Engineer: The target is the KH type-2 domain of small ribosomal subunit protein uS3c from Cyanidioschyzon merolae: IRQLLRDYVLKAGIARIHILRKSHQIELELHLARPGILVGRSGLGLDNLRTQLQTKWPHLTWRISLVEVS

The starting nanobody is: EVQLVESGGGLVQPGGSLRLSCAASRFLSDDTIEYWVRQAPGKGLEWVSEINLRTGATKYPDSVKGRFTISRDNAKNTLYLQMNSLRPEDTAVYYCAALEYLPEGGRRRINYYRGQGTLVTVSS

Predicted structure:
Amino acid sequence: IRQLLRDYVLKAGIARIHILRKSHQIELELHLARPGILVGRSGLGLDNLRTQLQTKWPHLTWRISLVEVS
Amino acid sequence: EVQLVESGGGLVQPGGSLRLSCAASRFLSDDTIEYWVRQAPGKGLEWVSEINLRTGATKYPDSVKGRFTISRDNAKNTLYLQMNSLRPEDTAVYYCAALEYLPEGGRRRINYYRGQGTLVTVSS
Repeated sequence: IRQLLRDYVLKAGIARIHILRKSHQIELELHLARPGILVGRSGLGLDNLRTQLQTKWPHLTWRISLVEVS
Repeated sequence: EVQLVESGGGLVQPGGSLRLSCAASRFLSDDTIEYWVRQAPGKGLEWVSEINLRTGATKYPDSVKGRFTISRDNAKNTLYLQMNSLRPEDTAVYYCAALEYLPEGGRRRINYYRGQGTLVTVSS
């Protein structure tokens, strides 16, 4: 999981990654300075991220939240 | 927790119409952007419509403008995509998604939700 996020860490300024697993659900909370970079145009950045996660771990359900840090 | 469930996909002939629905499991905040994104076979994700729940403003890319209409029934907490004049290139899995902006102790939180998708096939 953290390896897949590596490219996003550099581009979006991710300061912290909280991962919580509940059975087959992964809650991914990303703390970052510039959430707009990760969200991208019309949300496509997050859509692409979710797709990559779902492709690599097809048996897991993903929830993604962003928290802006100053 | 929000679950988005799409429905209304199917097989339709070129020139036909379909209406897609997306039911949300709870009401979303007014500071939410709901949208539709699609993925054609072997292609990347393409944004096809969005609506701002606070302002009611809608946006469309040129590829669907004039043919697709996004709308929302707030009482039913349901998003719709009316697709008219369908073409074979509109064939894709259509996903409903939402970006919910919330305050969190003086910080902003963005919650991302996406449904499982509904298949639309446009073929003669």

Analyst: Every structure and binding outcome here is predicted by modeling rather than measured.

Engineer: Can you tell me whether Tyr112His, numbering sequentially along the nanobody, damages the interface?

Analyst: No, it is predicted to benefit binding and becomes the reference. Both rings at this CDR3 position lie against the target's helical Leu46, Asp47 and Arg50 and hydrogen-bond to Asp47. Histidine gives up packing against target Ile64 but keeps the backbone bond to it and adds hydrogen bonds to Arg50. A compact polar ring may suit this charged patch better.

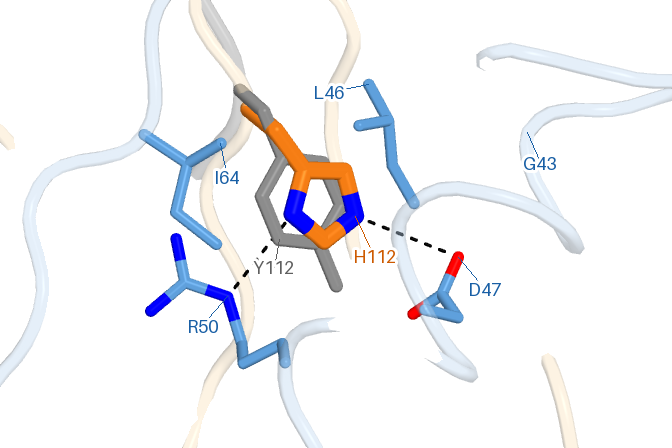
Tyr112His, with the old side chain gray, the new one orange, and target residues including Asp47 and Arg50 blue. These views use one predicted model apiece and draw its polar contacts as dashes; only those that persist from model to model count as bonds in the text.

Engineer: True or false: the His112Gln design binds less tightly than the reference.

Analyst: True, it is predicted to bind far less tightly. Glutamine preserves the hydrogen bonds but no longer rests against target Asp47 and Arg50, and binder Tyr35 and Arg107 also lose packing. Hydrogen bonding alone seems insufficient here.

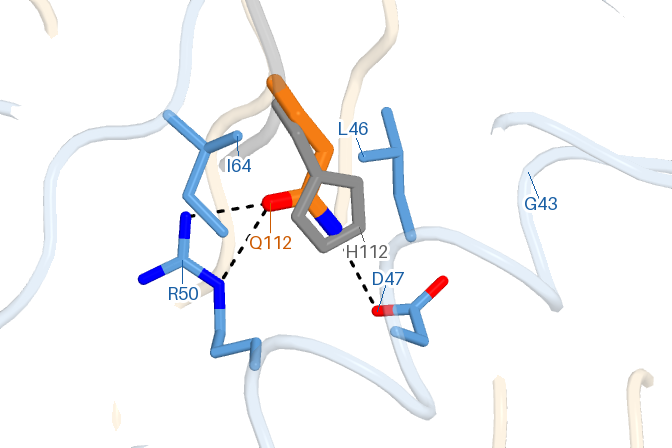
His112Gln beside target Leu46, Asp47 and Arg50.

Engineer: Could Asn111Gln give the binder a tighter hold?

Analyst: No, the predicted hold stays similar, so Asn111 remains. This CDR3 residue trades its hydrogen bond to Ser65, on a target strand, for simple packing, suggesting that the bond is replaceable.

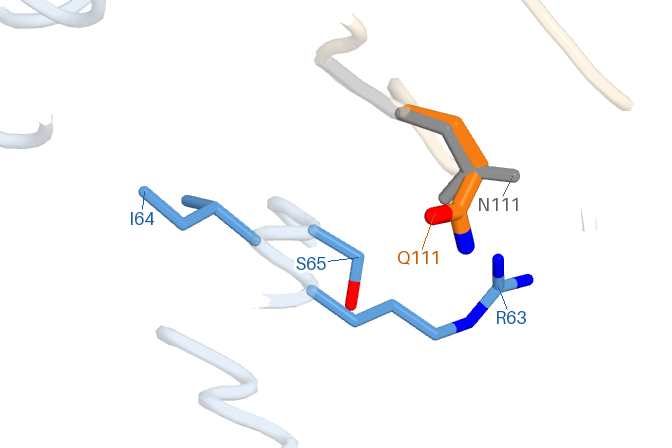
Asn111Gln beside target Arg63, Ile64 and Ser65.

Engineer: How would Asn111Tyr + His112Trp change engagement with the target?

Analyst: It greatly weakens predicted engagement. The original residues bond to target Ser65, Asp47 and Arg50, but their replacements cannot be placed reliably. Two larger rings may crowd the site, though neither can be blamed alone.

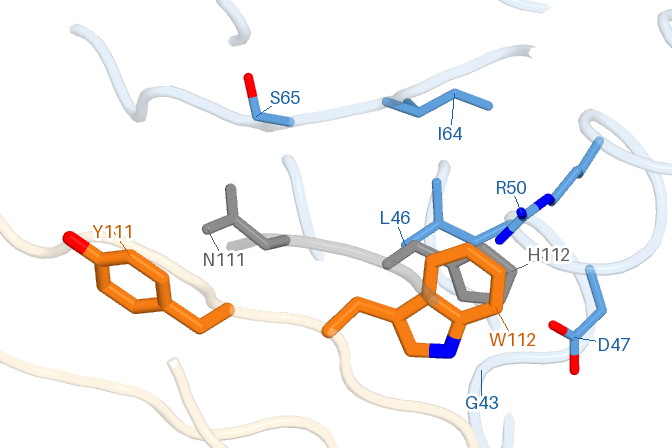
Asn111Tyr + His112Trp with target Asp47, Arg50 and Ser65.

Engineer: Does His112Ala leave binding intact?

Analyst: No, it severely impairs predicted binding. No dependable bound arrangement emerges, but a methyl group presumably cannot replace histidine's packing and side-chain hydrogen bonds along the target helix.

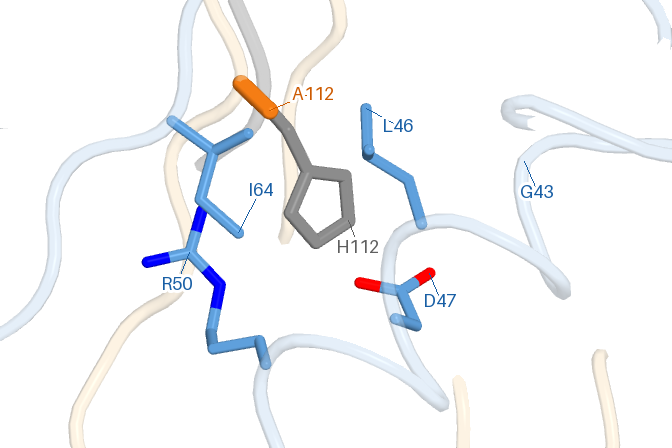
His112Ala with target Leu46, Asp47 and Arg50.

Engineer: Can you tell me whether Arg108Leu damages the interface?

Analyst: No, binding is expected to hold, and the reference stands. This CDR3 position bonds backbone to backbone with target Glu68, as leucine still does. That may explain why the positive charge is dispensable.

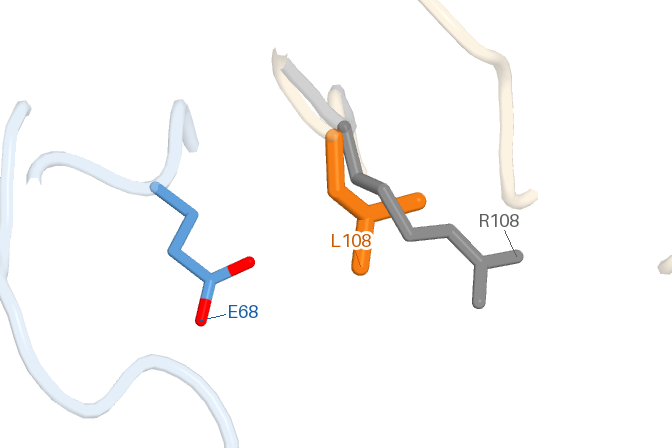
Arg108Leu beside target Glu68.

Engineer: True or false: Tyr35Asn + Pro103Ile binds less tightly than the reference.

Analyst: False; it is predicted to bind more tightly, and both mutations join His112 in the reference. In CDR1, Tyr35 lies against target Ser42, Gly43 and Asp47 and hydrogen-bonds to Asp47, whereas asparagine only grazes Ser42 and Asp47. CDR3 position 103 makes no lasting target contact either way. The contacts don't explain the gain, and neither mutation can take sole credit.

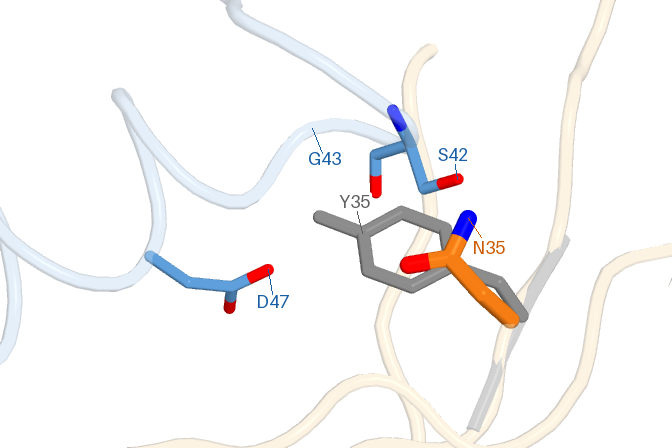
Tyr35Asn beside target Ser42, Gly43 and Asp47.

Engineer: Could Ala97Asn + Asn111Leu tighten the hold?

Analyst: No, the predicted hold is looser. At the start of CDR3, alanine hardly reaches target Asp47, while asparagine presses against it and hydrogen-bonds to it. Leu111 touches target Ser65 without the former hydrogen bond, and binder Arg114 loses its bond to target Gln54. A new hydrogen bond need not bring a net gain.

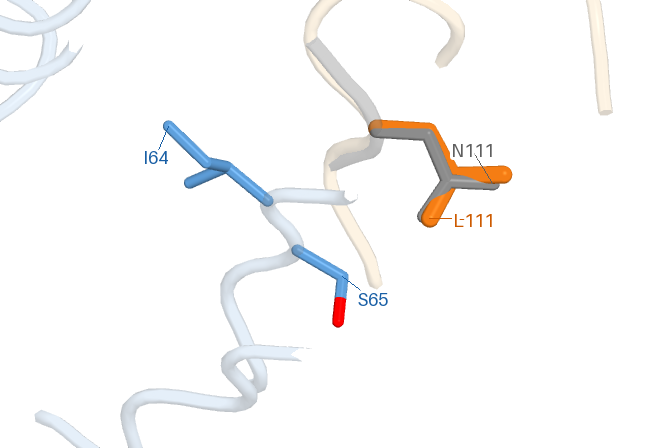
Asn111Leu beside target Ile64 and Ser65.

Engineer: How would Arg109Ser + Ile110Ala change engagement?

Analyst: It sharply weakens modeled engagement. Shortening Arg109 in CDR3 removes a salt bridge to target Glu29 and most contact with Val67. Ala110 keeps the backbone bond to target Leu66 but loses isoleucine's hydrophobic packing against it. Either loss could contribute.

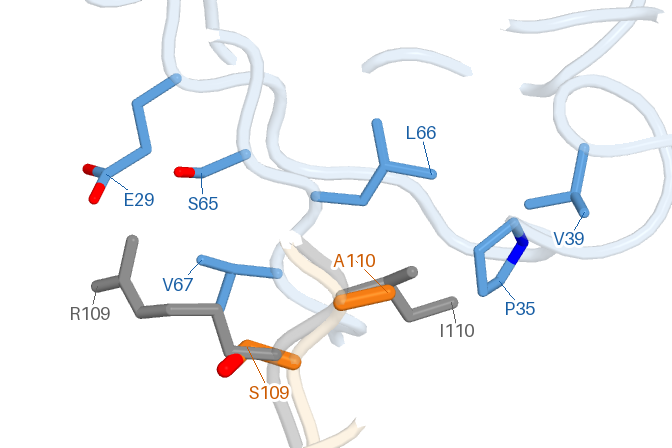
Arg109Ser + Ile110Ala with target Glu29, Leu66 and Val67.

Engineer: Does Arg109Ile leave binding intact?

Analyst: Yes, predicted binding is essentially untouched, and the reference keeps arginine. Isoleucine also forfeits the salt bridge to target Glu29 and only brushes Leu66 and Val67. That points toward Ile110Ala as the previous design's problem, although serine and isoleucine at 109 need not behave alike.

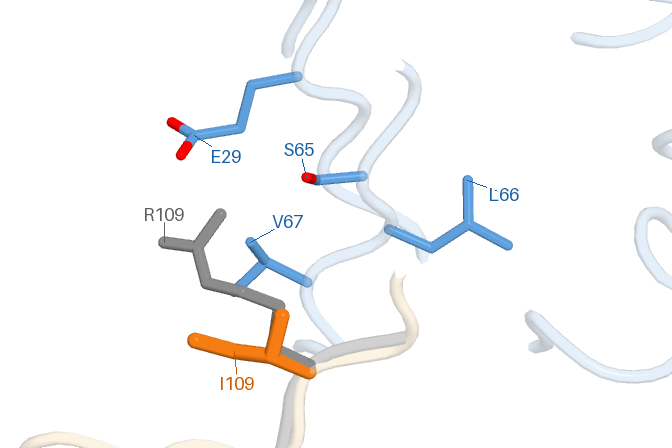
Arg109Ile with target Glu29, Leu66 and Val67.

Engineer: Can you tell me whether His112Tyr damages the interface?

Analyst: Yes, predicted binding suffers badly. Restoring tyrosine recovers packing against target Ile64 but sacrifices the hydrogen bonds to Arg50, and binder Arg114 loses its bond to target Gln54. The extra packing apparently cannot compensate.

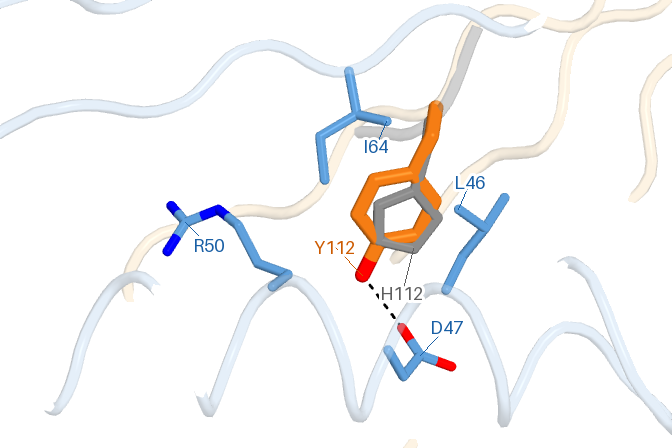
His112Tyr beside target Asp47, Arg50 and Ile64.

Engineer: True or false: Arg107Leu + His112Tyr binds less tightly than the reference.

Analyst: True, far less tightly in the prediction. Leucine preserves the contact that CDR3 Arg107 makes with target Val67, but Tyr112 loses target Arg50 and Ile64 altogether. Since tyrosine alone is already costly, it is the likelier cause.

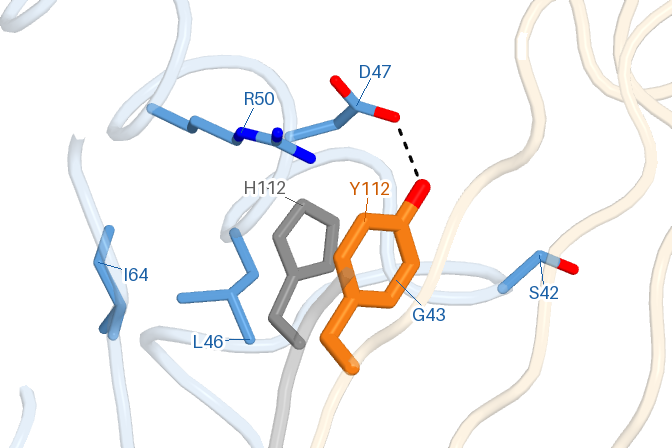
His112Tyr with target Gly43, Leu46, Asp47 and Arg50.

Engineer: Could Leu99Phe + Arg108Met give a tighter hold?

Analyst: No, the computed hold stays similar, and neither is kept. In CDR3, Leu99 touches target Val39, and phenylalanine extends that to Gly43 and Leu46. Met108 retains the contacts with target Glu68 and adds Pro35. Both hydrophobic side chains seem to fit, but the wider contact brings no clear benefit.

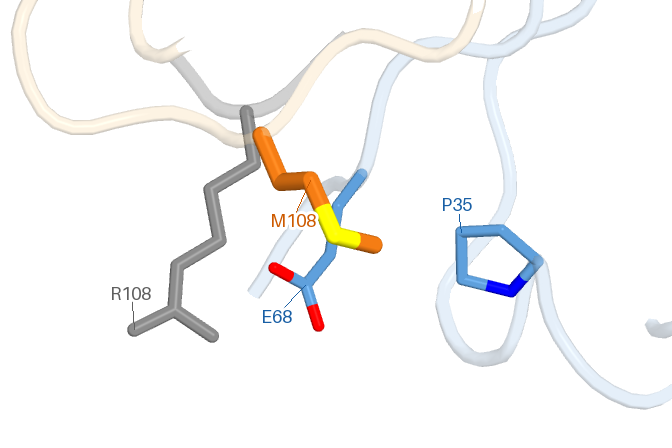
Arg108Met beside target Pro35 and Glu68.

Engineer: How would Leu99Tyr + His112Val change engagement?

Analyst: It greatly weakens predicted engagement, and the complex is too uncertain to assign new contacts. Valine cannot reproduce histidine's side-chain bonds to target Asp47 and Arg50, a plausible cause, though tyrosine's effect near target Val39 cannot be separated out.

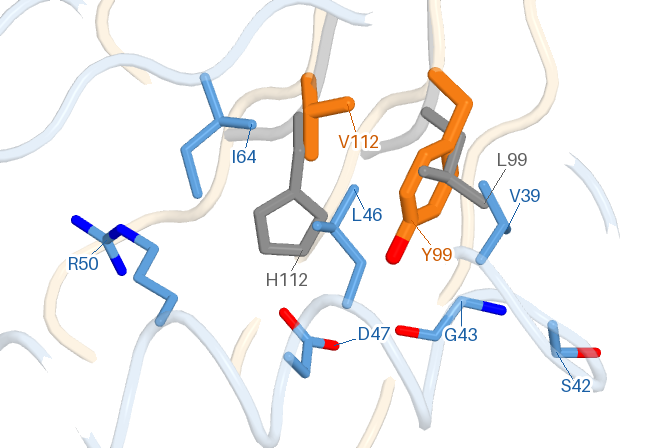
Leu99Tyr + His112Val with target Val39, Asp47 and Arg50.

Engineer: Does Leu99Gly leave binding intact?

Analyst: No, it is expected to impair binding severely. Glycine loses the contact with target Val39, and binder Trp47 comes away from target Leu44. The nonpolar patch at Val39 probably needs covering, and glycine may also make CDR3 too flexible.

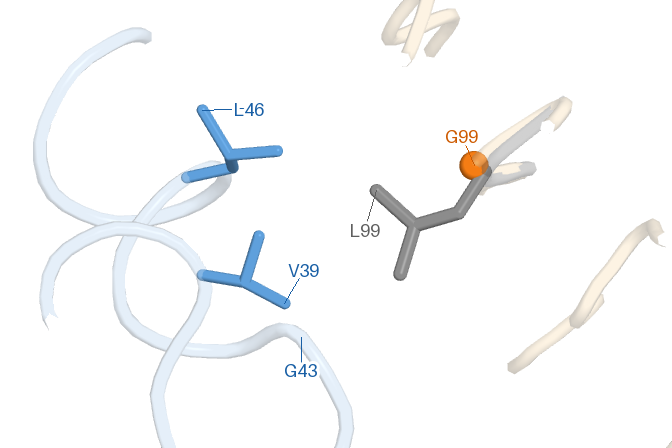
Leu99Gly with target Val39, Gly43 and Leu46.

Engineer: Can you tell me whether Arg108Lys + Asn111Asp damages the interface?

Analyst: No, predicted binding holds, leaving the reference unchanged. Lysine keeps the packing and backbone bond with target Glu68, while aspartate, shaped much like asparagine, still hydrogen-bonds to target Ser65.

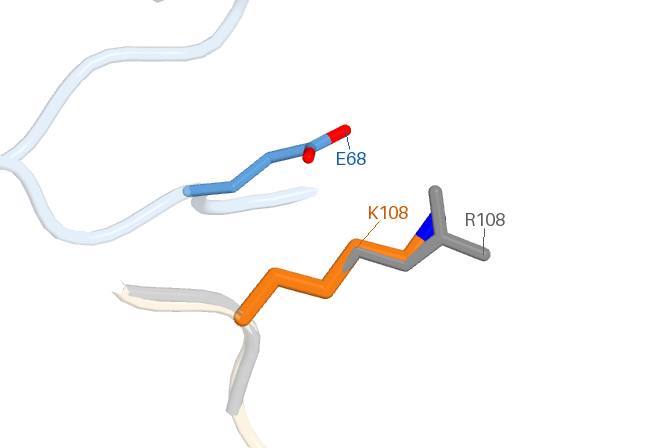
Arg108Lys beside target Glu68.

Engineer: True or false: Asp30Ser + His112Tyr binds less tightly than the reference.

Analyst: True, it is predicted to bind far less tightly. CDR1 position 30 has no persistent target contact before or after. Tyr112 again lacks the hydrogen bonds to target Arg50, and binder Arg114 loses its salt bridge to target Asp47 and contacts with Arg50 and Gln54. Tyrosine alone could account for the drop.

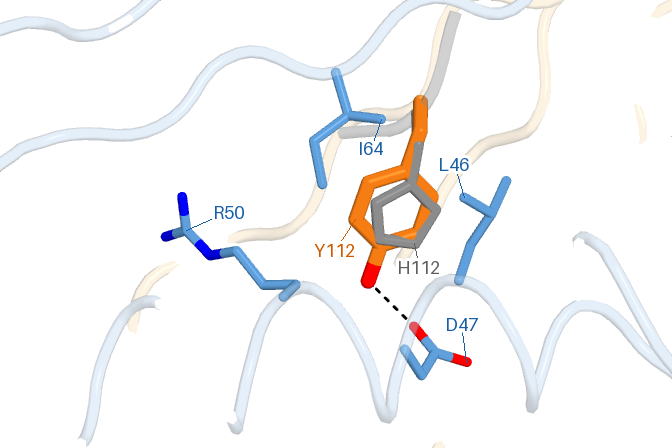
His112Tyr beside target Leu46, Asp47, Arg50 and Ile64.

Engineer: Which design is best overall?

Analyst: The one carrying Tyr35Asn + Pro103Ile + Tyr112His. Its predicted binding is far better than the starting nanobody's, with moderate confidence in the modeled interface. Its sequence is: EVQLVESGGGLVQPGGSLRLSCAASRFLSDDTIENWVRQAPGKGLEWVSEINLRTGATKYPDSVKGRFTISRDNAKNTLYLQMNSLRPEDTAVYYCAALEYLIEGGRRRINHYRGQGTLVTVSS

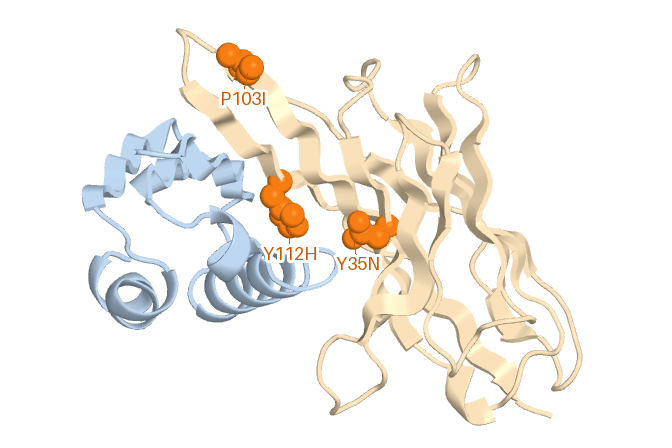
The final complex, with the target pale blue, the binder pale orange and the side chains of Tyr35Asn + Pro103Ile + Tyr112His as orange spheres.

Engineer: What does this target want from a binder?

Analyst: The predictions favor histidine at binder position 112, where it combines packing with hydrogen bonds to target Asp47 and Arg50. They also favor a substantial hydrophobic side chain at 99 against target Val39, probably another at 110 against target Leu66, and binder Asn35 with Ile103 as a pair.

In the model, binder positions 108, 110 and 112 form backbone bonds along the target strand at Glu68, Leu66 and Ile64. Framework residues, including Leu45, Trp47 and Arg114, meet the target's helical region, though their importance is untested.

Binder positions 108, 109 and 111 tolerate some changes in charge or polarity without a clear gain. The predictions argue against replacing His112, stripping Leu99 to glycine, or shortening Arg109 and Ile110 together.